User: Which surface does the binder cover here? The target is ribonuclease P/MRP protein subunit POP5 from Chalcidoidea, and the design is a 64-residue minibinder.

Target sequence: MVRYKNRYITIQVSSKKEKFANKPLNLKPQAVHEAIQKKVLEMYGDYGIAAIKAGFSAKYCNAHTRIALIKIRHGPHMFLLKALPKINDVGGNHVNVKIMYIGATMKHCFIFIKNYQREKLQSMWKEMKNDNERKELEKALMTMDPAMKDLL

Starting binder: DERERIIREMKERAEELKEKEKESPAYRRLAKNARKIVKIVERSKLSERFLNYIADFIKLFLFL

Here is the predicted structure of the unmutated complex.
Amino acid sequence: MVRYKNRYITIQVSSKKEKFANKPLNLKPQAVHEAIQKKVLEMYGDYGIAAIKAGFSAKYCNAHTRIALIKIRHGPHMFLLKALPKINDVGGNHVNVKIMYIGATMKHCFIFIKNYQREKLQSMWKEMKNDNERKELEKALMTMDPAMKDLL
Amino acid sequence: DERERIIREMKERAEELKEKEKESPAYRRLAKNARKIVKIVERSKLSERFLNYIADFIKLFLFL
Repeated sequence: MVRYKNRYITIQVSSKKEKFANKPLNLKPQAVHEAIQKKVLEMYGDYGIAAIKAGFSAKYCNAHTRIALIKIRHGPHMFLLKALPKINDVGGNHVNVKIMYIGATMKHCFIFIKNYQREKLQSMWKEMKNDNERKELEKALMTMDPAMKDLL
Repeated sequence: DERERIIREMKERAEELKEKEKESPAYRRLAKNARKIVKIVERSKLSERFLNYIADFIKLFLFL
């Protein structure tokens, strides 16, 4: 059985305007997809577009952490490694793009994203005064790993 | 009311997970957890920032 190798790239997109850098950014996967295609076309022409065409997709976007997940074939992903940091416009927004993680499986990227989001929540748990509710909420948020085995 | 809008979005994501149970029973645990999360946040006085991060976390469940 021949399997294509994939790479899953986790990026963060932030407003380039300093006062908005940590503000929510409502990104649609299609806008991320189009911004990447535009930059690859700009840097590598039709060759780059053809190289990434099969298997390239934006899978996940998160407005408040500003994380997006990108699926691409191994090999052609090298075009994205060069192009992603050079993107300065997504969906009409002036942005900086940072590569946060590169994984061989979607599961590893979701674990990274889960842990990143968990870390961002850490400073907020003190808002919950009821310790039993806090534990119950944290447990409910953290049960993704078993479900990921069932679905992935 | 921004709090109510955020909670409504969480309820919508929880309903999407419930509908996915028809596709695979593995979504049952995710849907149960999403509904539990909504019940907890409805009775808690959490900041909009906290609520938004929780809502984004529920969205991650849908990509599995």

Reply: It covers a largely helical surface of POP5 between F110 and L151, plus a strand and loop running from Y60 to T65. The binder meets it mainly with its second and third helices and its tail. Nothing is measured in a lab: the structures and the effect of every substitution are computed predictions.

User: Call the best design so far the template, and build each step on it. Rate N52→P/L60→Y, both in the binder's third helix: helps, hurts, or neutral?

Reply: It hurts badly, by prediction. Binder N52 loses its hydrogen bond to target H64. Binder L60 lies against target Y60, F110, I113, K114 and M144, and tyrosine keeps only the first two. Proline may disturb the helix and tyrosine may fit poorly, but this step cannot divide the blame.

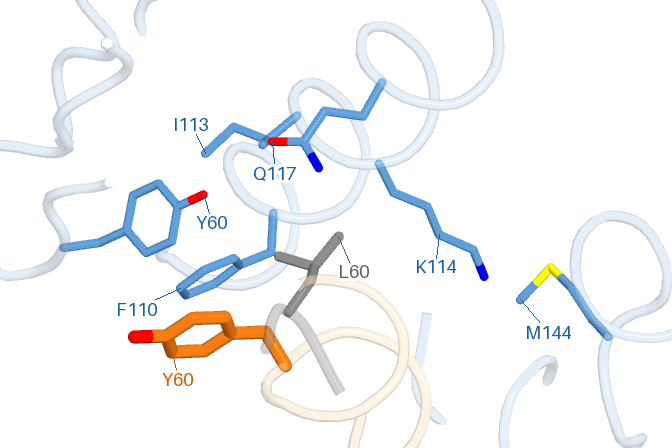
Binder L60→Y near target Y60, F110, I113 and M144, with the old side chain gray, the new one orange and target residues blue. Here and below, any dashes link polar atoms that lie close in one sampled model; only those that persist from model to model count as bonds in the text.

User: Does F50→I, in the same helix, improve binding?

Reply: No, predicted binding is worse. The phenylalanine spans target L121, M124, W125, E127 and M128, while isoleucine reaches only M124 and E127. A shorter, branched side chain probably leaves this mostly hydrophobic pocket underfilled.

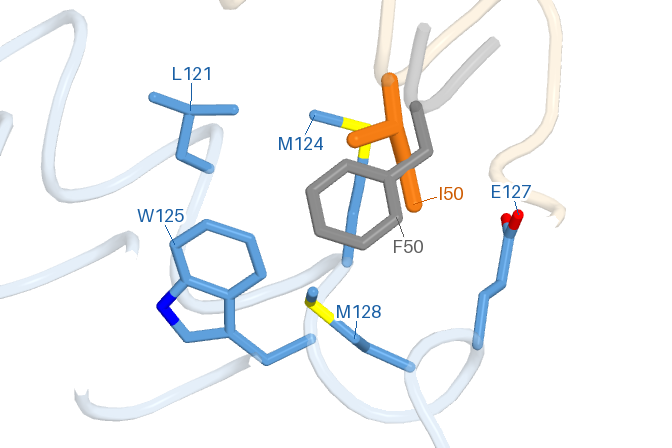
Binder F50→I beside target L121, M124, W125 and M128.

User: Is binding diminished by F57→S, further along that helix?

Reply: No, it is predicted to be about the same, so the template stays. Serine gives up the ring's packing against target K114, Q117, L121, L141 and M142, but hydrogen-bonds to Q117. Binder I54 also picks up target L141, and these gains may offset the loss.

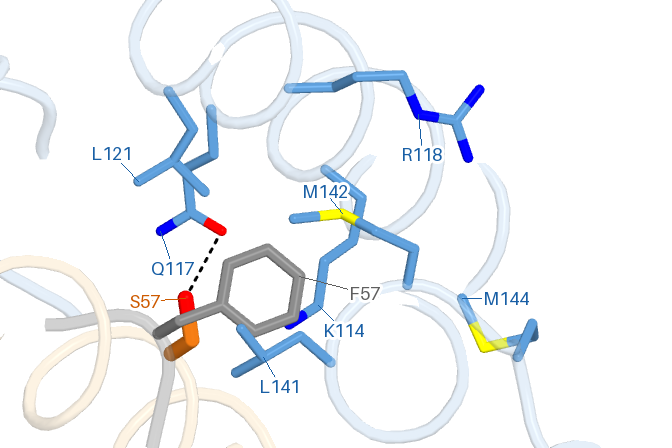
Binder F57→S among target K114, Q117, L121 and L141.

User: With F50→Q/L64→Q, which also changes the binder's last residue, would it hold on more firmly?

Reply: No, far less firmly in the prediction. Binder Q50 retains only target M124, through packing and a backbone hydrogen bond. Binder Q64 leaves target F110, M144, M148 and L151 for P146 and the backbone of A147. Two hydrophobic groups turn polar at once, so either or both could be responsible.

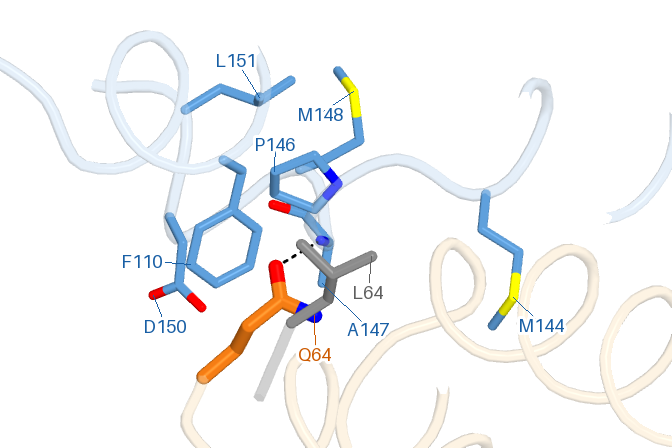
Binder L64→Q near target F110, M144, P146 and A147.

User: Which better describes F50→Y: stronger than the template, or weaker?

Reply: Weaker, as modelled. Tyrosine gains target S123 but loses W125 and M128, and binder S47 stops hydrogen-bonding to target E127. The added hydroxyl seems to shift the ring out of its hydrophobic seat.

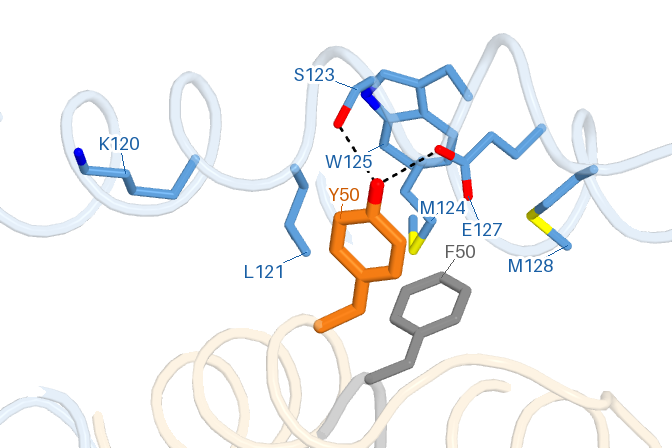
Binder F50→Y beside target S123, M124, W125 and M128.

User: Any binding benefit from R43→N/D56→Y, in the second and third helices?

Reply: None; the pair is a predicted liability. Binder R43 forms salt bridges with target E133 and E136, whereas asparagine makes no lasting contact. Binder D56 hydrogen-bonds to target H64, whereas tyrosine just rests against N62 and Q117. The lost polar pairings plausibly matter, though neither substitution is tested alone.

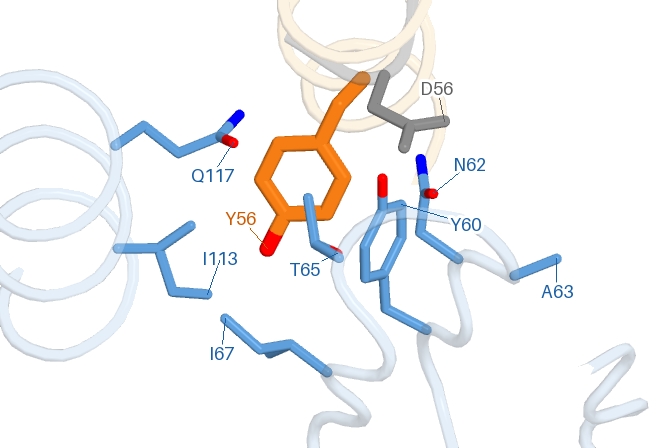
Binder D56→Y near target N62, T65 and Q117.

User: How would you rate I40→T, in the second helix?

Reply: It is predicted to hurt. Isoleucine sits against target E136 and L137, but threonine only grazes M128, E133 and L137. Being smaller and more polar, it probably covers that leucine less well.

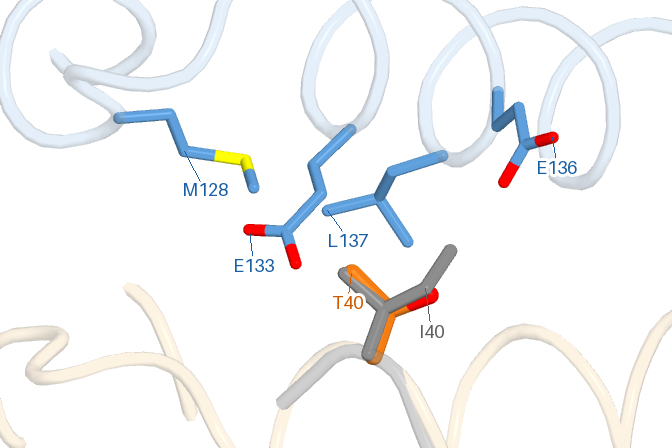
Binder I40→T near target M128, E133, E136 and L137.

User: Does F50→M improve binding?

Reply: No, computed binding is worse. Methionine keeps four of the ring's target partners but misses L121. Every replacement here loses part of the pocket, which suggests that phenylalanine's flat shape matters along with its hydrophobicity.

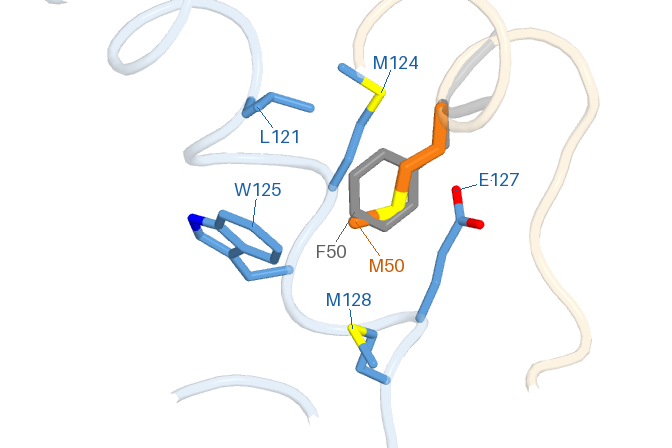
Binder F50→M beside target L121, M124, W125 and M128.

User: Is binding diminished in the F57→Y variant?

Reply: No, it is predicted to be enhanced, and this becomes the template. The ring still meets target K114, Q117, L121 and L141, and trades M142 for R118. Tyrosine may suit a site where hydrophobic residues border polar ones. Elsewhere, binder L30 gains target M144 and M148, which could also contribute.

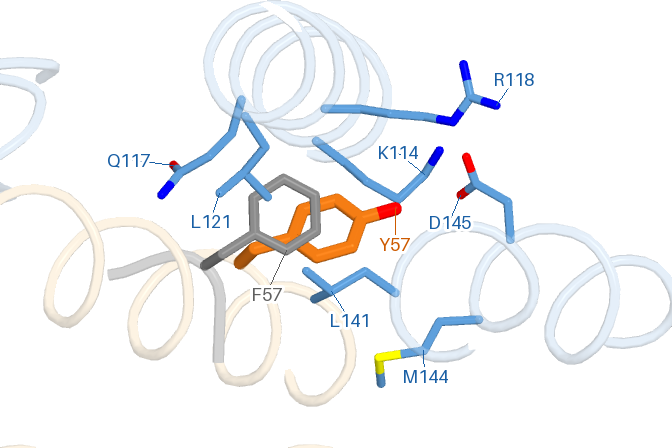
Binder F57→Y among target Q117, R118, L121 and L141.

User: Would Y27→F, in the second helix, give a firmer hold?

Reply: No, the predicted hold is about as firm as before, and the template keeps tyrosine. Either ring rests on target L151, so the hydroxyl appears to add little.

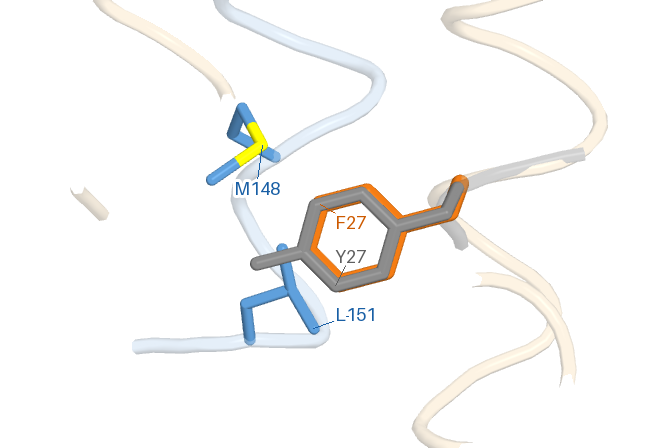
Binder Y27→F near target M148 and L151.

User: Is F63→P, in the binder's tail, stronger or weaker than the template?

Reply: Weaker, by prediction. Phenylalanine lies against target Y60 and F110, and proline holds no stable contact with the target. It removes the aromatic surface and may also constrain the tail.

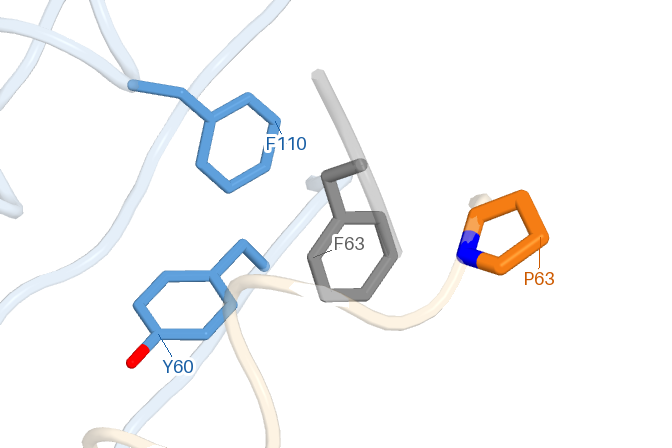
Binder F63→P beside target Y60 and F110.

User: Is there any benefit from N33→T, in the second helix?

Reply: None; it is a large predicted liability. Asparagine hydrogen-bonds to target T143 and touches M144. Threonine touches A140, T143 and M144 but lacks that bond. The missing bond, and a branched side chain less suited to a helix, may contribute, but the contacts don't fully explain so large a drop.

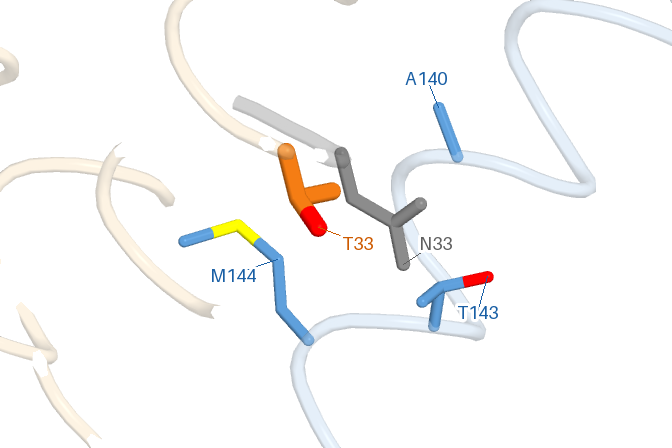
Binder N33→T beside target A140, T143 and M144.

User: Rate F63→I: helps, hurts, or neutral?

Reply: It hurts in the prediction, although isoleucine still touches target Y60 and F110. Since proline also fares worse, the likely preference is for a ring against these two aromatics. Binder N33 also loses its bond to target T143 in both variants, so the cause may not be purely local.

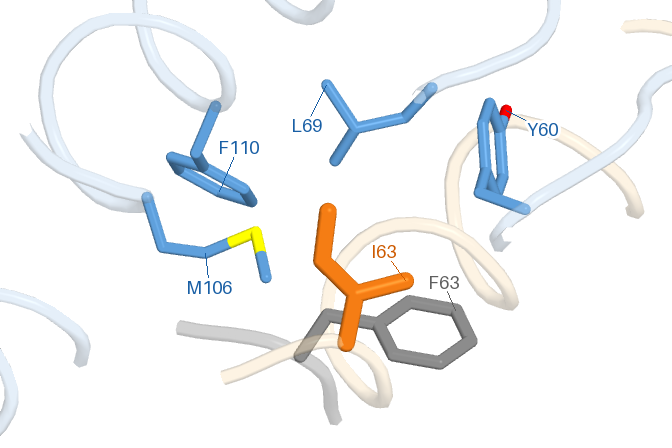
Binder F63→I near target Y60, M106 and F110.

User: Does N52→G, in the third helix, improve binding?

Reply: No, it is predicted to be roughly neutral, and the template is unchanged. Glycine loses the hydrogen bond to target H64 and hardly reaches that residue. Binder I6 and E9 contact the histidine instead, perhaps compensating.

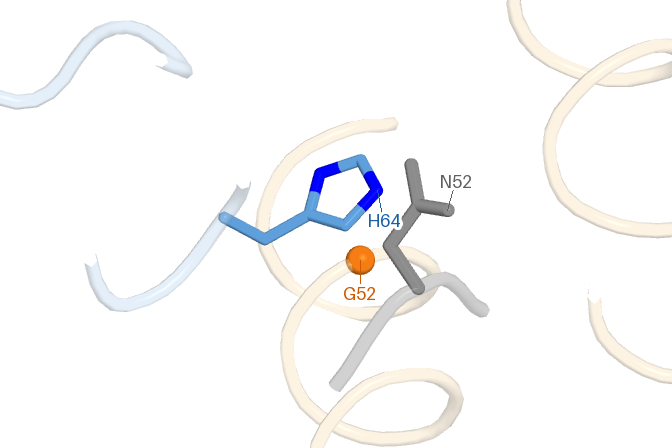
Binder N52→G beside target H64.

User: Is binding diminished by Y57→M?

Reply: Yes, predicted binding falls. Methionine keeps target Q117 and L141 and adds M142, but loses K114, R118 and L121. With serine matching phenylalanine earlier and tyrosine beating it, the site seems to value a polar group and not simply hydrophobic bulk.

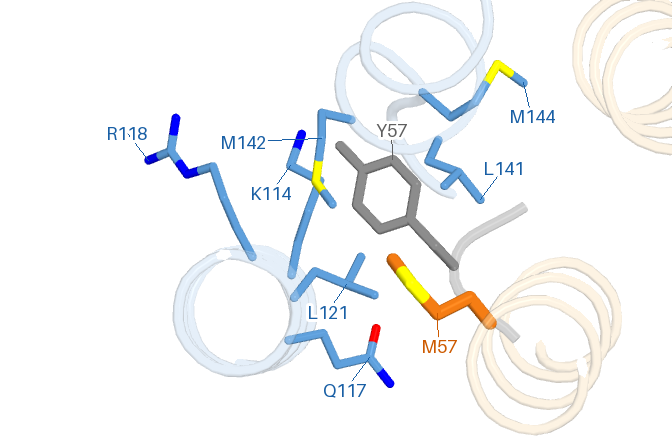
Binder Y57→M among target K114, Q117, R118 and L141.

User: With I37→A/L64→Q, in the second helix and the tail, would the binder hold on more firmly?

Reply: Yes, more firmly by prediction, and both substitutions enter the template. Binder A37 keeps target L141 but loses L137 and A140. Binder Q64 only brushes K114, where leucine meets target F110, I111, K114 and M148.

Meanwhile binder N33 gains a hydrogen bond to the backbone of target A140, and binder V41 reaches target L137. Alanine may let the helix settle closer, but neither substitution can be credited alone. The result does suggest that F50→Q drives the earlier loss with L64→Q, though the template differs.

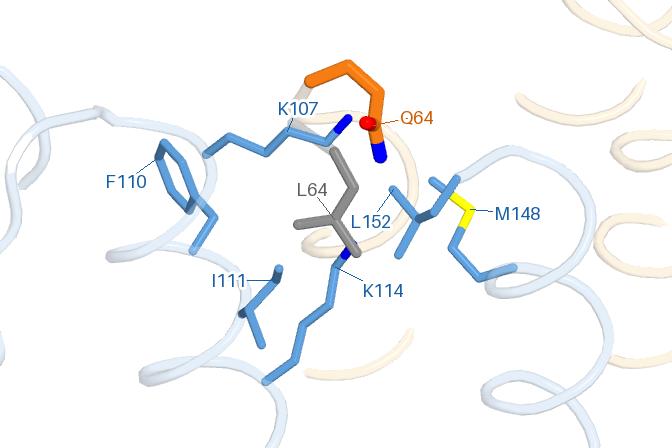
Binder L64→Q near target F110, I111, K114 and M148.

User: Does L30→V, in the second helix, make a stronger binder or a weaker one?

Reply: Neither; predicted binding is about equivalent, so leucine stays. Valine keeps target M144 and adds M148. Either hydrophobic side chain seems adequate here.

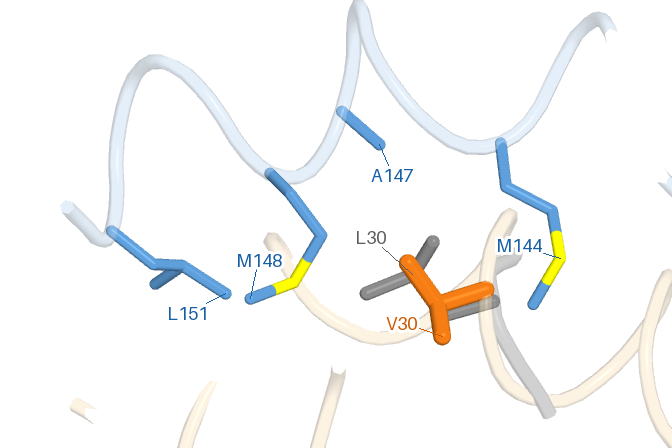
Binder L30→V near target M144 and M148.

User: Which design is best overall?

Reply: The one carrying I37→A/F57→Y/L64→Q. It is predicted to bind far better than the start, and its interface is modelled with confidence.

Its sequence: DERERIIREMKERAEELKEKEKESPAYRRLAKNARKAVKIVERSKLSERFLNYIADYIKLFLFQ

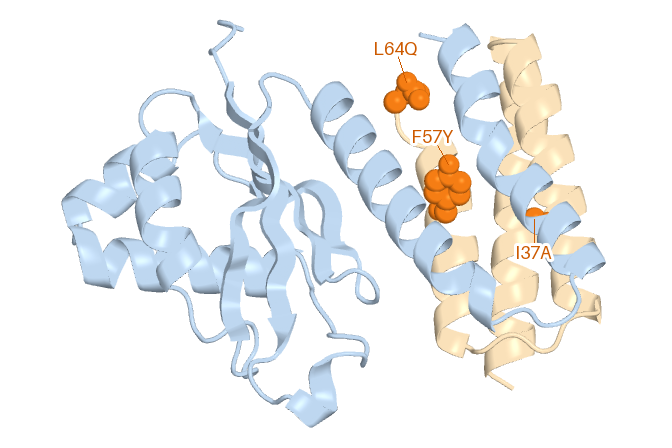
The final complex, with the target pale blue, the binder pale orange and side chains that differ from the start as orange spheres.

User: What does this target want from a binder?

Reply: The predictions favor well-fitted hydrophobic side chains at three binder positions: phenylalanine at 50 against target L121, M124, W125 and M128, phenylalanine at 63 against target Y60 and F110, and isoleucine at 40 against target L137. They also favor tyrosine at 57, between the target's leucines and its polar Q117 and R118, and asparagine at 33, bonding to target T143 and A140.

Binder L60, on the target's F110 and I113, and D56, bonding to the target's N62 and H64, look worth keeping, though both are changed only in pairs. The gain from alanine at 37 with glutamine at 64 likewise belongs to the pair. Binder positions 27, 30 and 52 tolerate phenylalanine, valine and glycine, respectively.

The predictions argue against smaller, more flexible or more polar replacements at 50, removing the ring at 63, threonine at 33 or 40, and methionine in place of tyrosine at 57.